The binder covers a patch of strands and loops on a MoaD/ThiS family protein from a Candidatus Bathyarchaeota archaeon, including the target's C-terminal tail. It is an 82-residue minibinder that presents two helices to this surface. Nothing here is measured in a laboratory: the structures and all effects on binding are computed predictions.

Target sequence: MEIKVRYFTTLRELAQCVEEEFKLEDDICLEDLIEIIVSKYGDEARRYLYTDENQRIIDPSVRFLINGKDSKVIQGLKTKLKDGDTIAIIPPIGGG

Starting binder, the first running best: SRRRRRRRRRFRRRRRRIRAEFEELKQLLLENYRNQMKQAGGGEEREEIKKEFLQMLQKLKKFFQRALREVEEEEEEEEEEQ

Folding the sequences together gives this model.
Amino acid sequence: MEIKVRYFTTLRELAQCVEEEFKLEDDICLEDLIEIIVSKYGDEARRYLYTDENQRIIDPSVRFLINGKDSKVIQGLKTKLKDGDTIAIIPPIGGG
Amino acid sequence: SRRRRRRRRRFRRRRRRIRAEFEELKQLLLENYRNQMKQAGGGEEREEIKKEFLQMLQKLKKFFQRALREVEEEEEEEEEEQ
Repeated sequence: MEIKVRYFTTLRELAQCVEEEFKLEDDICLEDLIEIIVSKYGDEARRYLYTDENQRIIDPSVRFLINGKDSKVIQGLKTKLKDGDTIAIIPPIGGG
Repeated sequence: SRRRRRRRRRFRRRRRRIRAEFEELKQLLLENYRNQMKQAGGGEEREEIKKEFLQMLQKLKKFFQRALREVEEEEEEEEEEQ
């Protein structure tokens, strides 16, 4: 399946692009996509998207919009992705 | 001087990019808000959607104001280091 990802702030600088297309296997959830992105762009992307200590728990202050809908009103990080989905990664906003 | 003008141009571009990015994110939040309002059943749900939207918008504004201030501070530091 093909997924579009829109980057903002630090991720846009790390990826050197505003938007990127990914060809993924079927049956991939949002959590899997985030790990793929972090694996591609390295430790700085991981520090940006994951909590500080373990860097294995995605930071709950980062928001992911799937086709304009906040993933938390679907199934959160376990939301299954579909062919043609667009994911916007909204940076951690505010103090925490 | 030529060096000073290049530095000013560099920082002006950074601020312009930050402002454009803020507008992009604001439009995404508006789109999400409109989508949630279309699907909302009653007044209580609508009020909660409005509260969440306004809170996110306020946080987004603060984030970009901070980003612009950091660019301003970096520019001032480079001017002092000539």

## Mutant 1

What do Glu52→Asp and Lys59→Asp do in the binder's second helix? Affinity is expected to stay about the same. Asp52 keeps the salt bridge to target Arg63 and loses the one to Lys72, but also escapes the like charge of Asp70, changes that may cancel. Asp59 still meets target Ile93 and adds Gly94. Neither edit is kept.

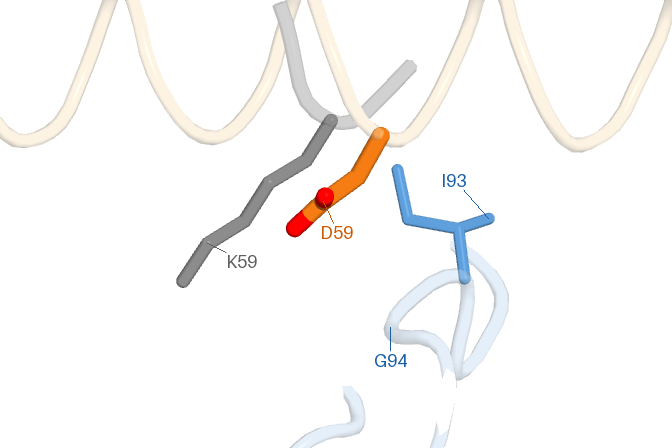
Lys59→Asp near target Ile93 and Gly94, with the old side chain gray, the new one orange and target residues blue. These views use one predicted model apiece and draw its polar contacts as dashes; some don't hold up in repeat predictions, and the text doesn't count them.

## Mutant 2

How does the binder fare with Glu21→Ser and Phe64→Leu? The pair is expected to reduce affinity and is dropped. Glu21, in the first helix, lies against target Phe8, Thr9 and Arg12 and hydrogen-bonds to the Thr9 backbone, while Phe64 only grazes Thr9. Serine may be too short for that bond, but the mutant cannot be placed reliably, and either edit could be responsible.

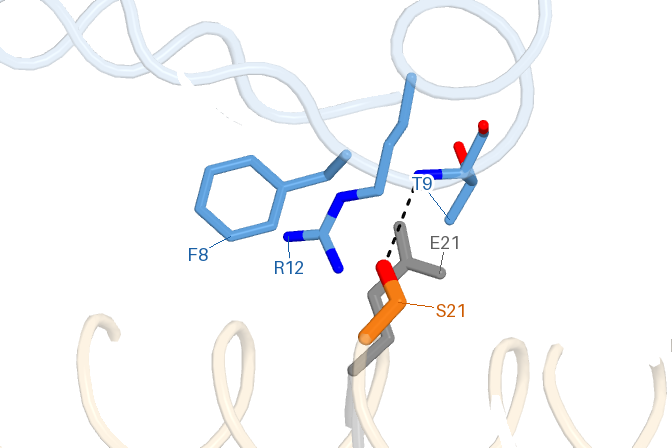
Glu21→Ser beside target Phe8, Thr9 and Arg12.

## Mutant 3

What follows from Glu24→Val in the first helix? Little change in affinity is expected. Valine gives up salt bridges to target Arg6 and Arg12 but still touches Phe8. The binder's Glu21 now pairs with target Arg12, which may compensate. The running best keeps Glu24.

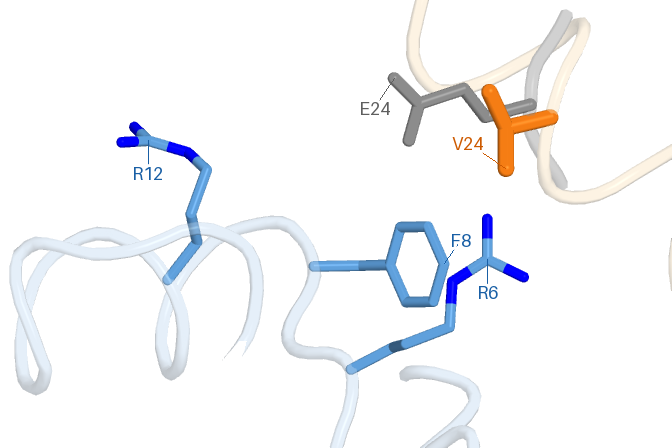
Glu24→Val with target Arg6, Phe8 and Arg12.

## Mutant 4

And Leu25→Phe, one residue along? This edit is expected to reduce affinity, so it is discarded. Leu25 nestles against a hydrophobic cluster of target Phe8, Ile90 and Pro91. A rigid ring may be too bulky there, though no dependable model of the complex emerges to confirm it.

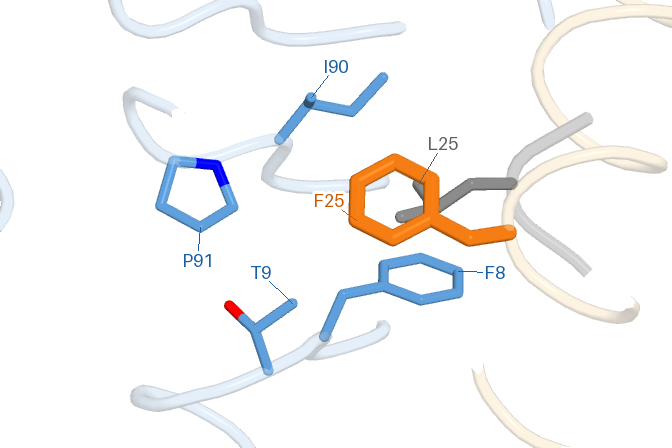
Leu25→Phe among target Phe8, Thr9, Ile90 and Pro91.

## Mutant 5

What happens with Glu24→Lys and Asn32→Ser, both in the first helix? Together they are expected to reduce affinity, and neither stays. Lysine brings positive charge where glutamate pairs with target Arg6 and Arg12, and serine shortens the side chain that hydrogen-bonds to the backbone of target Asp70. Repulsion is plausible, but the binding geometry is uncertain and the effects cannot be separated.

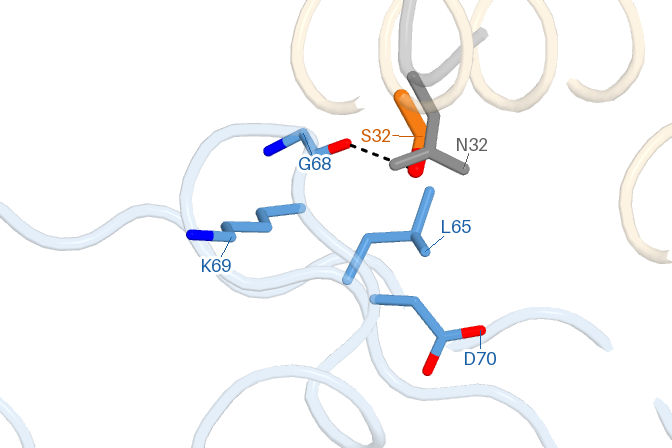
Asn32→Ser near target Leu65, Gly68, Lys69 and Asp70.

## Mutant 6

What comes of Asn35→Trp and Met56→Leu, one in each helix? They are expected to enhance affinity, and the mutant becomes the running best. Asn35 only brushes target Asn67 and Gly68, whereas tryptophan rests against Lys69 and Val73. Its broad ring suits valine and the hydrocarbon stretch of lysine. Leu56 meets target Arg63 as methionine does, so the visible gain is at position 35, although both edits may contribute.

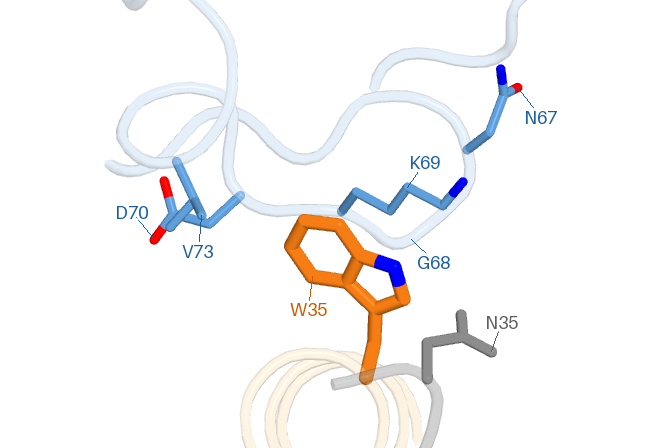
Asn35→Trp beside the target loop containing Gly68, Lys69 and Val73.

## Mutant 7

Where does Trp35→Gln lead? Glutamine is expected to reduce affinity. It only skims target Asn67, Gly68 and Lys69, and the contact with Val73 disappears. Since this edit stands alone, it supports the inference that the loop favors a large nonpolar surface over a polar amide. Trp35 stays.

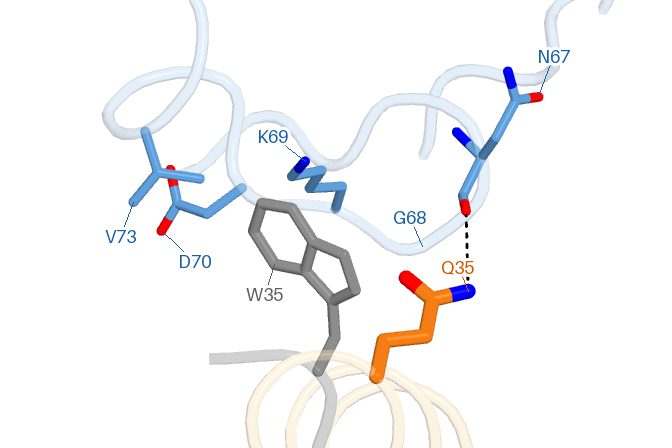
Trp35→Gln with target Asn67, Gly68, Lys69 and Val73.

## Mutant 8

How do Leu28→Ile and the reversion Leu56→Met compare with the running best? They are expected to reduce affinity and are set aside. Leu28, in the first helix, touches target Arg6 and Phe8; isoleucine keeps only Phe8, and the binder shifts on the target. Branching nearer the backbone may fit poorly here. Met56 still meets target Arg63, but its share of the loss is unknown.

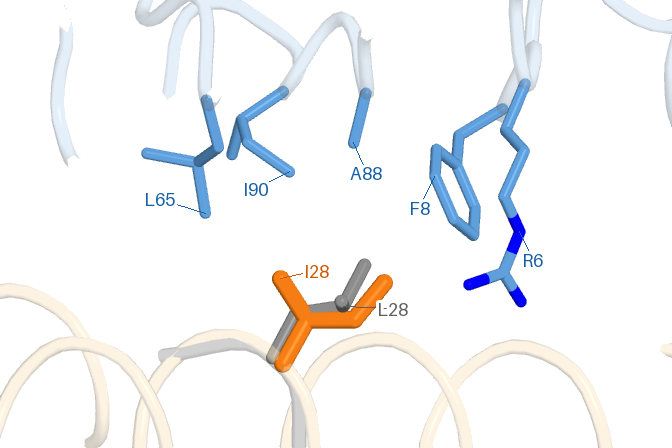
Leu28→Ile near target Arg6, Phe8, Leu65 and Ile90.

## Mutant 9

What about Glu24→Tyr with Lys59→His? This combination is expected to reduce affinity sharply and is rejected. It removes the acid paired with target Arg6 and Arg12 and the flexible chain lying along Ile93. Valine at 24 and aspartate at 59 are tolerated in earlier mutants, so ring bulk may matter more than lost charge. With no trustworthy placement of the binder, that remains a guess.

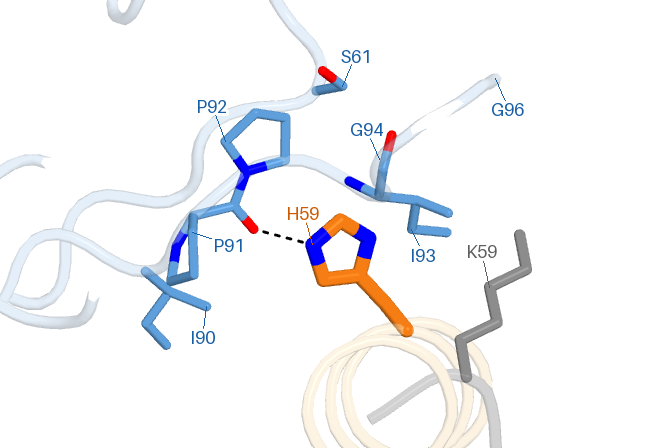
Lys59→His near target Pro91, Pro92, Ile93 and Gly94.

## Mutant 10

What results from Glu21→Asp and Leu29→Phe in the first helix? The mutant is expected to reduce affinity, so both edits go. Asp21 touches target Phe8 and pairs with Arg12, but lacks the hydrogen bond to the Thr9 backbone. Phe29 reaches target Ile90 and Ile93, where leucine hardly meets Ile90. Elsewhere, packing grows, but binder Glu24 and Glu52 lose their salt bridges to target Arg12 and Arg63, respectively. The polar losses may outweigh the added packing.

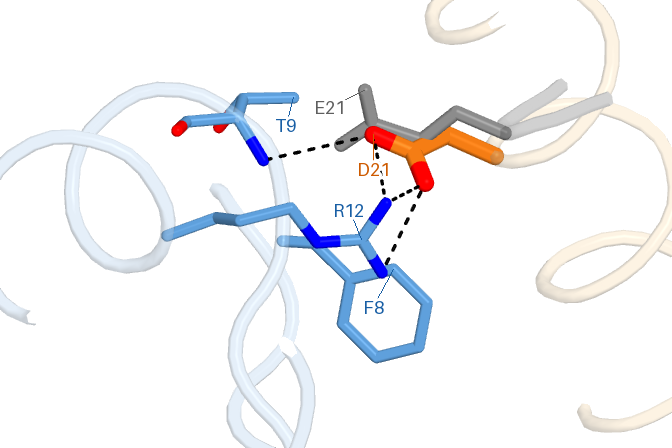
Glu21→Asp beside target Phe8, Thr9 and Arg12.

## Mutant 11

How do Arg14→Lys and Leu25→Val affect the design? The pair is expected to enhance affinity, and both enter the running best. Neither residue at 14 makes lasting contact with the target. Val25 keeps target Phe8 and Ile90 but loses Pro91, while the binder's Phe63 gains target Pro91 and Ile93. Binder Glu21 trades packing against target Phe8 and Thr9 for a salt bridge to Arg12. A smaller residue at 25 may let the helices settle closer, though it is not tested alone.

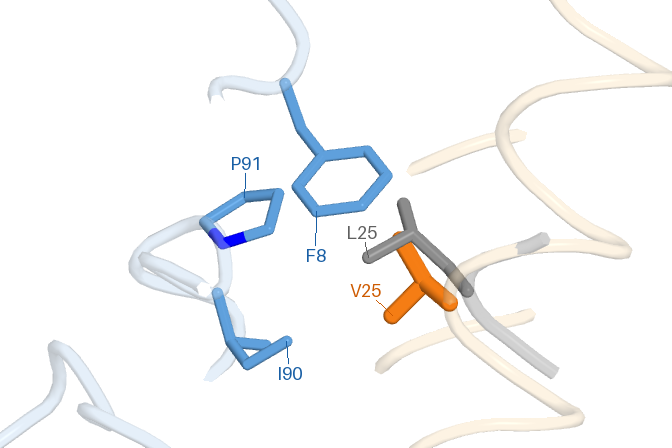
Leu25→Val against target Phe8, Ile90 and Pro91.

## Mutant 12

What is the effect of Glu21→Gln? Glutamine is expected to enhance affinity and is carried forward. It keeps the hydrogen bond to the target's Thr9 backbone and the contact with Arg12, while giving up the salt bridge. The contacts alone do not explain the gain. Perhaps a neutral amide is easier to shield from water, while retaining the reach that serine and aspartate lack.

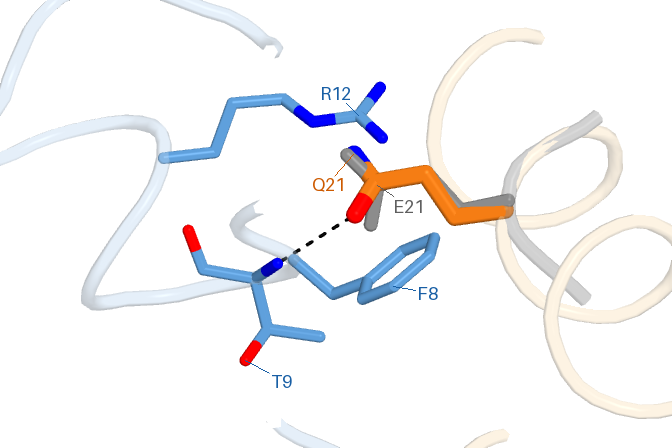
Glu21→Gln with target Phe8, Thr9 and Arg12.

## Mutant 13

What does Val25→Ile bring? It is expected to leave affinity essentially unchanged. In the current running best, valine touches target Phe8, Ile90 and Pro91, and isoleucine does likewise, with some reshuffling of contacts along the second helix. The site appears to have room for an extra methyl group without rewarding it. Val25 remains.

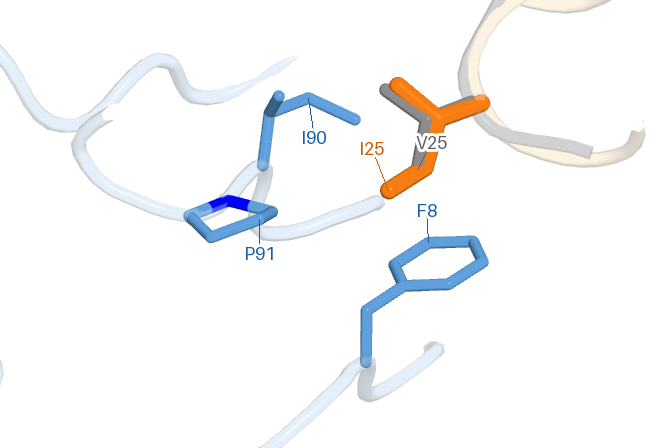
Val25→Ile among target Phe8, Ile90 and Pro91.

## Mutant 14

What do Phe63→Tyr and Ala67→Leu do in the second helix? Together they are expected to enhance affinity, making a new running best. Tyr63 keeps the ring against target Pro91, Pro92 and Ile93 but leaves Thr9. Leu67 takes up contact with Thr9, where alanine has no steady partner. The pair may cover this surface more fully, but neither edit can be credited alone.

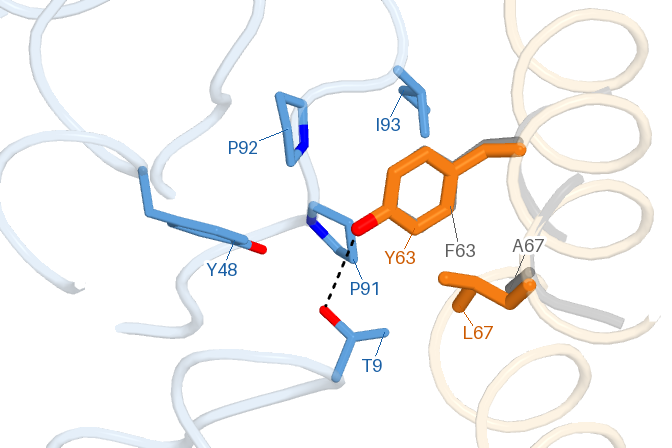
Phe63→Tyr and Ala67→Leu near target Thr9, Pro91, Pro92 and Ile93.

## Mutant 15

How does the first helix respond to Arg6→Ala and Asn32→Ala? No appreciable shift in affinity is expected. The binder's position 6 stays clear of the target either way. Ala32 loses the hydrogen bond to the backbone of target Asp70 and makes only glancing contacts. Binder Gln36 newly meets target Val73, possibly offsetting that loss. Neither edit is adopted.

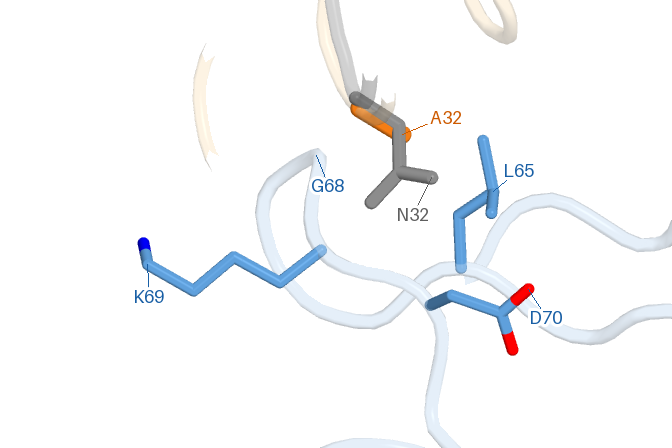
Asn32→Ala beside target Leu65, Gly68 and Asp70.

## Mutant 16

And if Asn32→Ala comes with Glu81→Gln? The expected affinity matches that of the running best fairly closely, and the edits are not kept. Position 81, near the binder's C-terminus, has no regular target contact. Ala32 again forfeits its hydrogen bond, while binder Gln36 meets target Val73 and binder Leu29 meets target Ile90. That bond therefore seems replaceable.

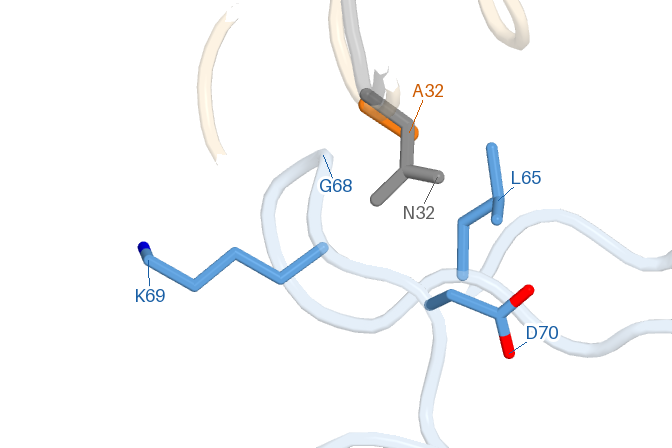
Asn32→Ala near target Leu65, Gly68, Lys69 and Asp70.

## The design and its target

Mutant 14 is the overall best, carrying Arg14→Lys, Glu21→Gln, Leu25→Val, Asn35→Trp, Met56→Leu, Phe63→Tyr and Ala67→Leu. These edits are expected to enhance affinity greatly over the start, and the interface is modelled with confidence.

Final binder: SRRRRRRRRRFRRKRRRIRAQFEEVKQLLLENYRWQMKQAGGGEEREEIKKEFLQLLQKLKKYFQRLLREVEEEEEEEEEEQ

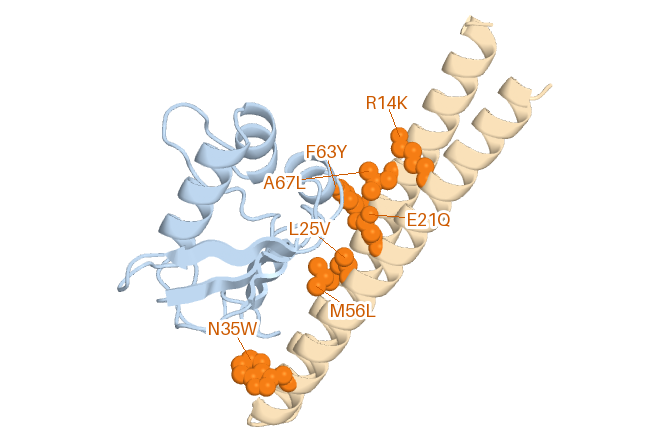
The whole final complex, with the target pale blue, the binder pale orange and side chains that differ from the start as orange spheres.

On the binder's first helix, the predictions favor valine or isoleucine at 25 against target Phe8, Ile90 and Pro91, leucine at 28 against Phe8, and tryptophan at 35 over Lys69 and Val73. At 21 they favor glutamine, long enough to reach the target's Thr9 backbone. Binder Glu24 complements target Arg6 and Arg12, and Asn32 bonds to target Asp70, but valine and alanine, respectively, are tolerated.

On the second helix, the favored design pairs an acid at 52 with target Arg63. Binder Leu56, Lys59 and Leu60 cover target Ile93, the ring of Tyr63 lies along the tail prolines, and Phe64 and Leu67 meet target Thr9.

The predictions argue most directly against phenylalanine at binder position 25 and glutamine at 35. On the weaker evidence of paired edits, they also disfavor short side chains at 21, lysine or tyrosine at 24, isoleucine at 28, phenylalanine at 29 and histidine at 59.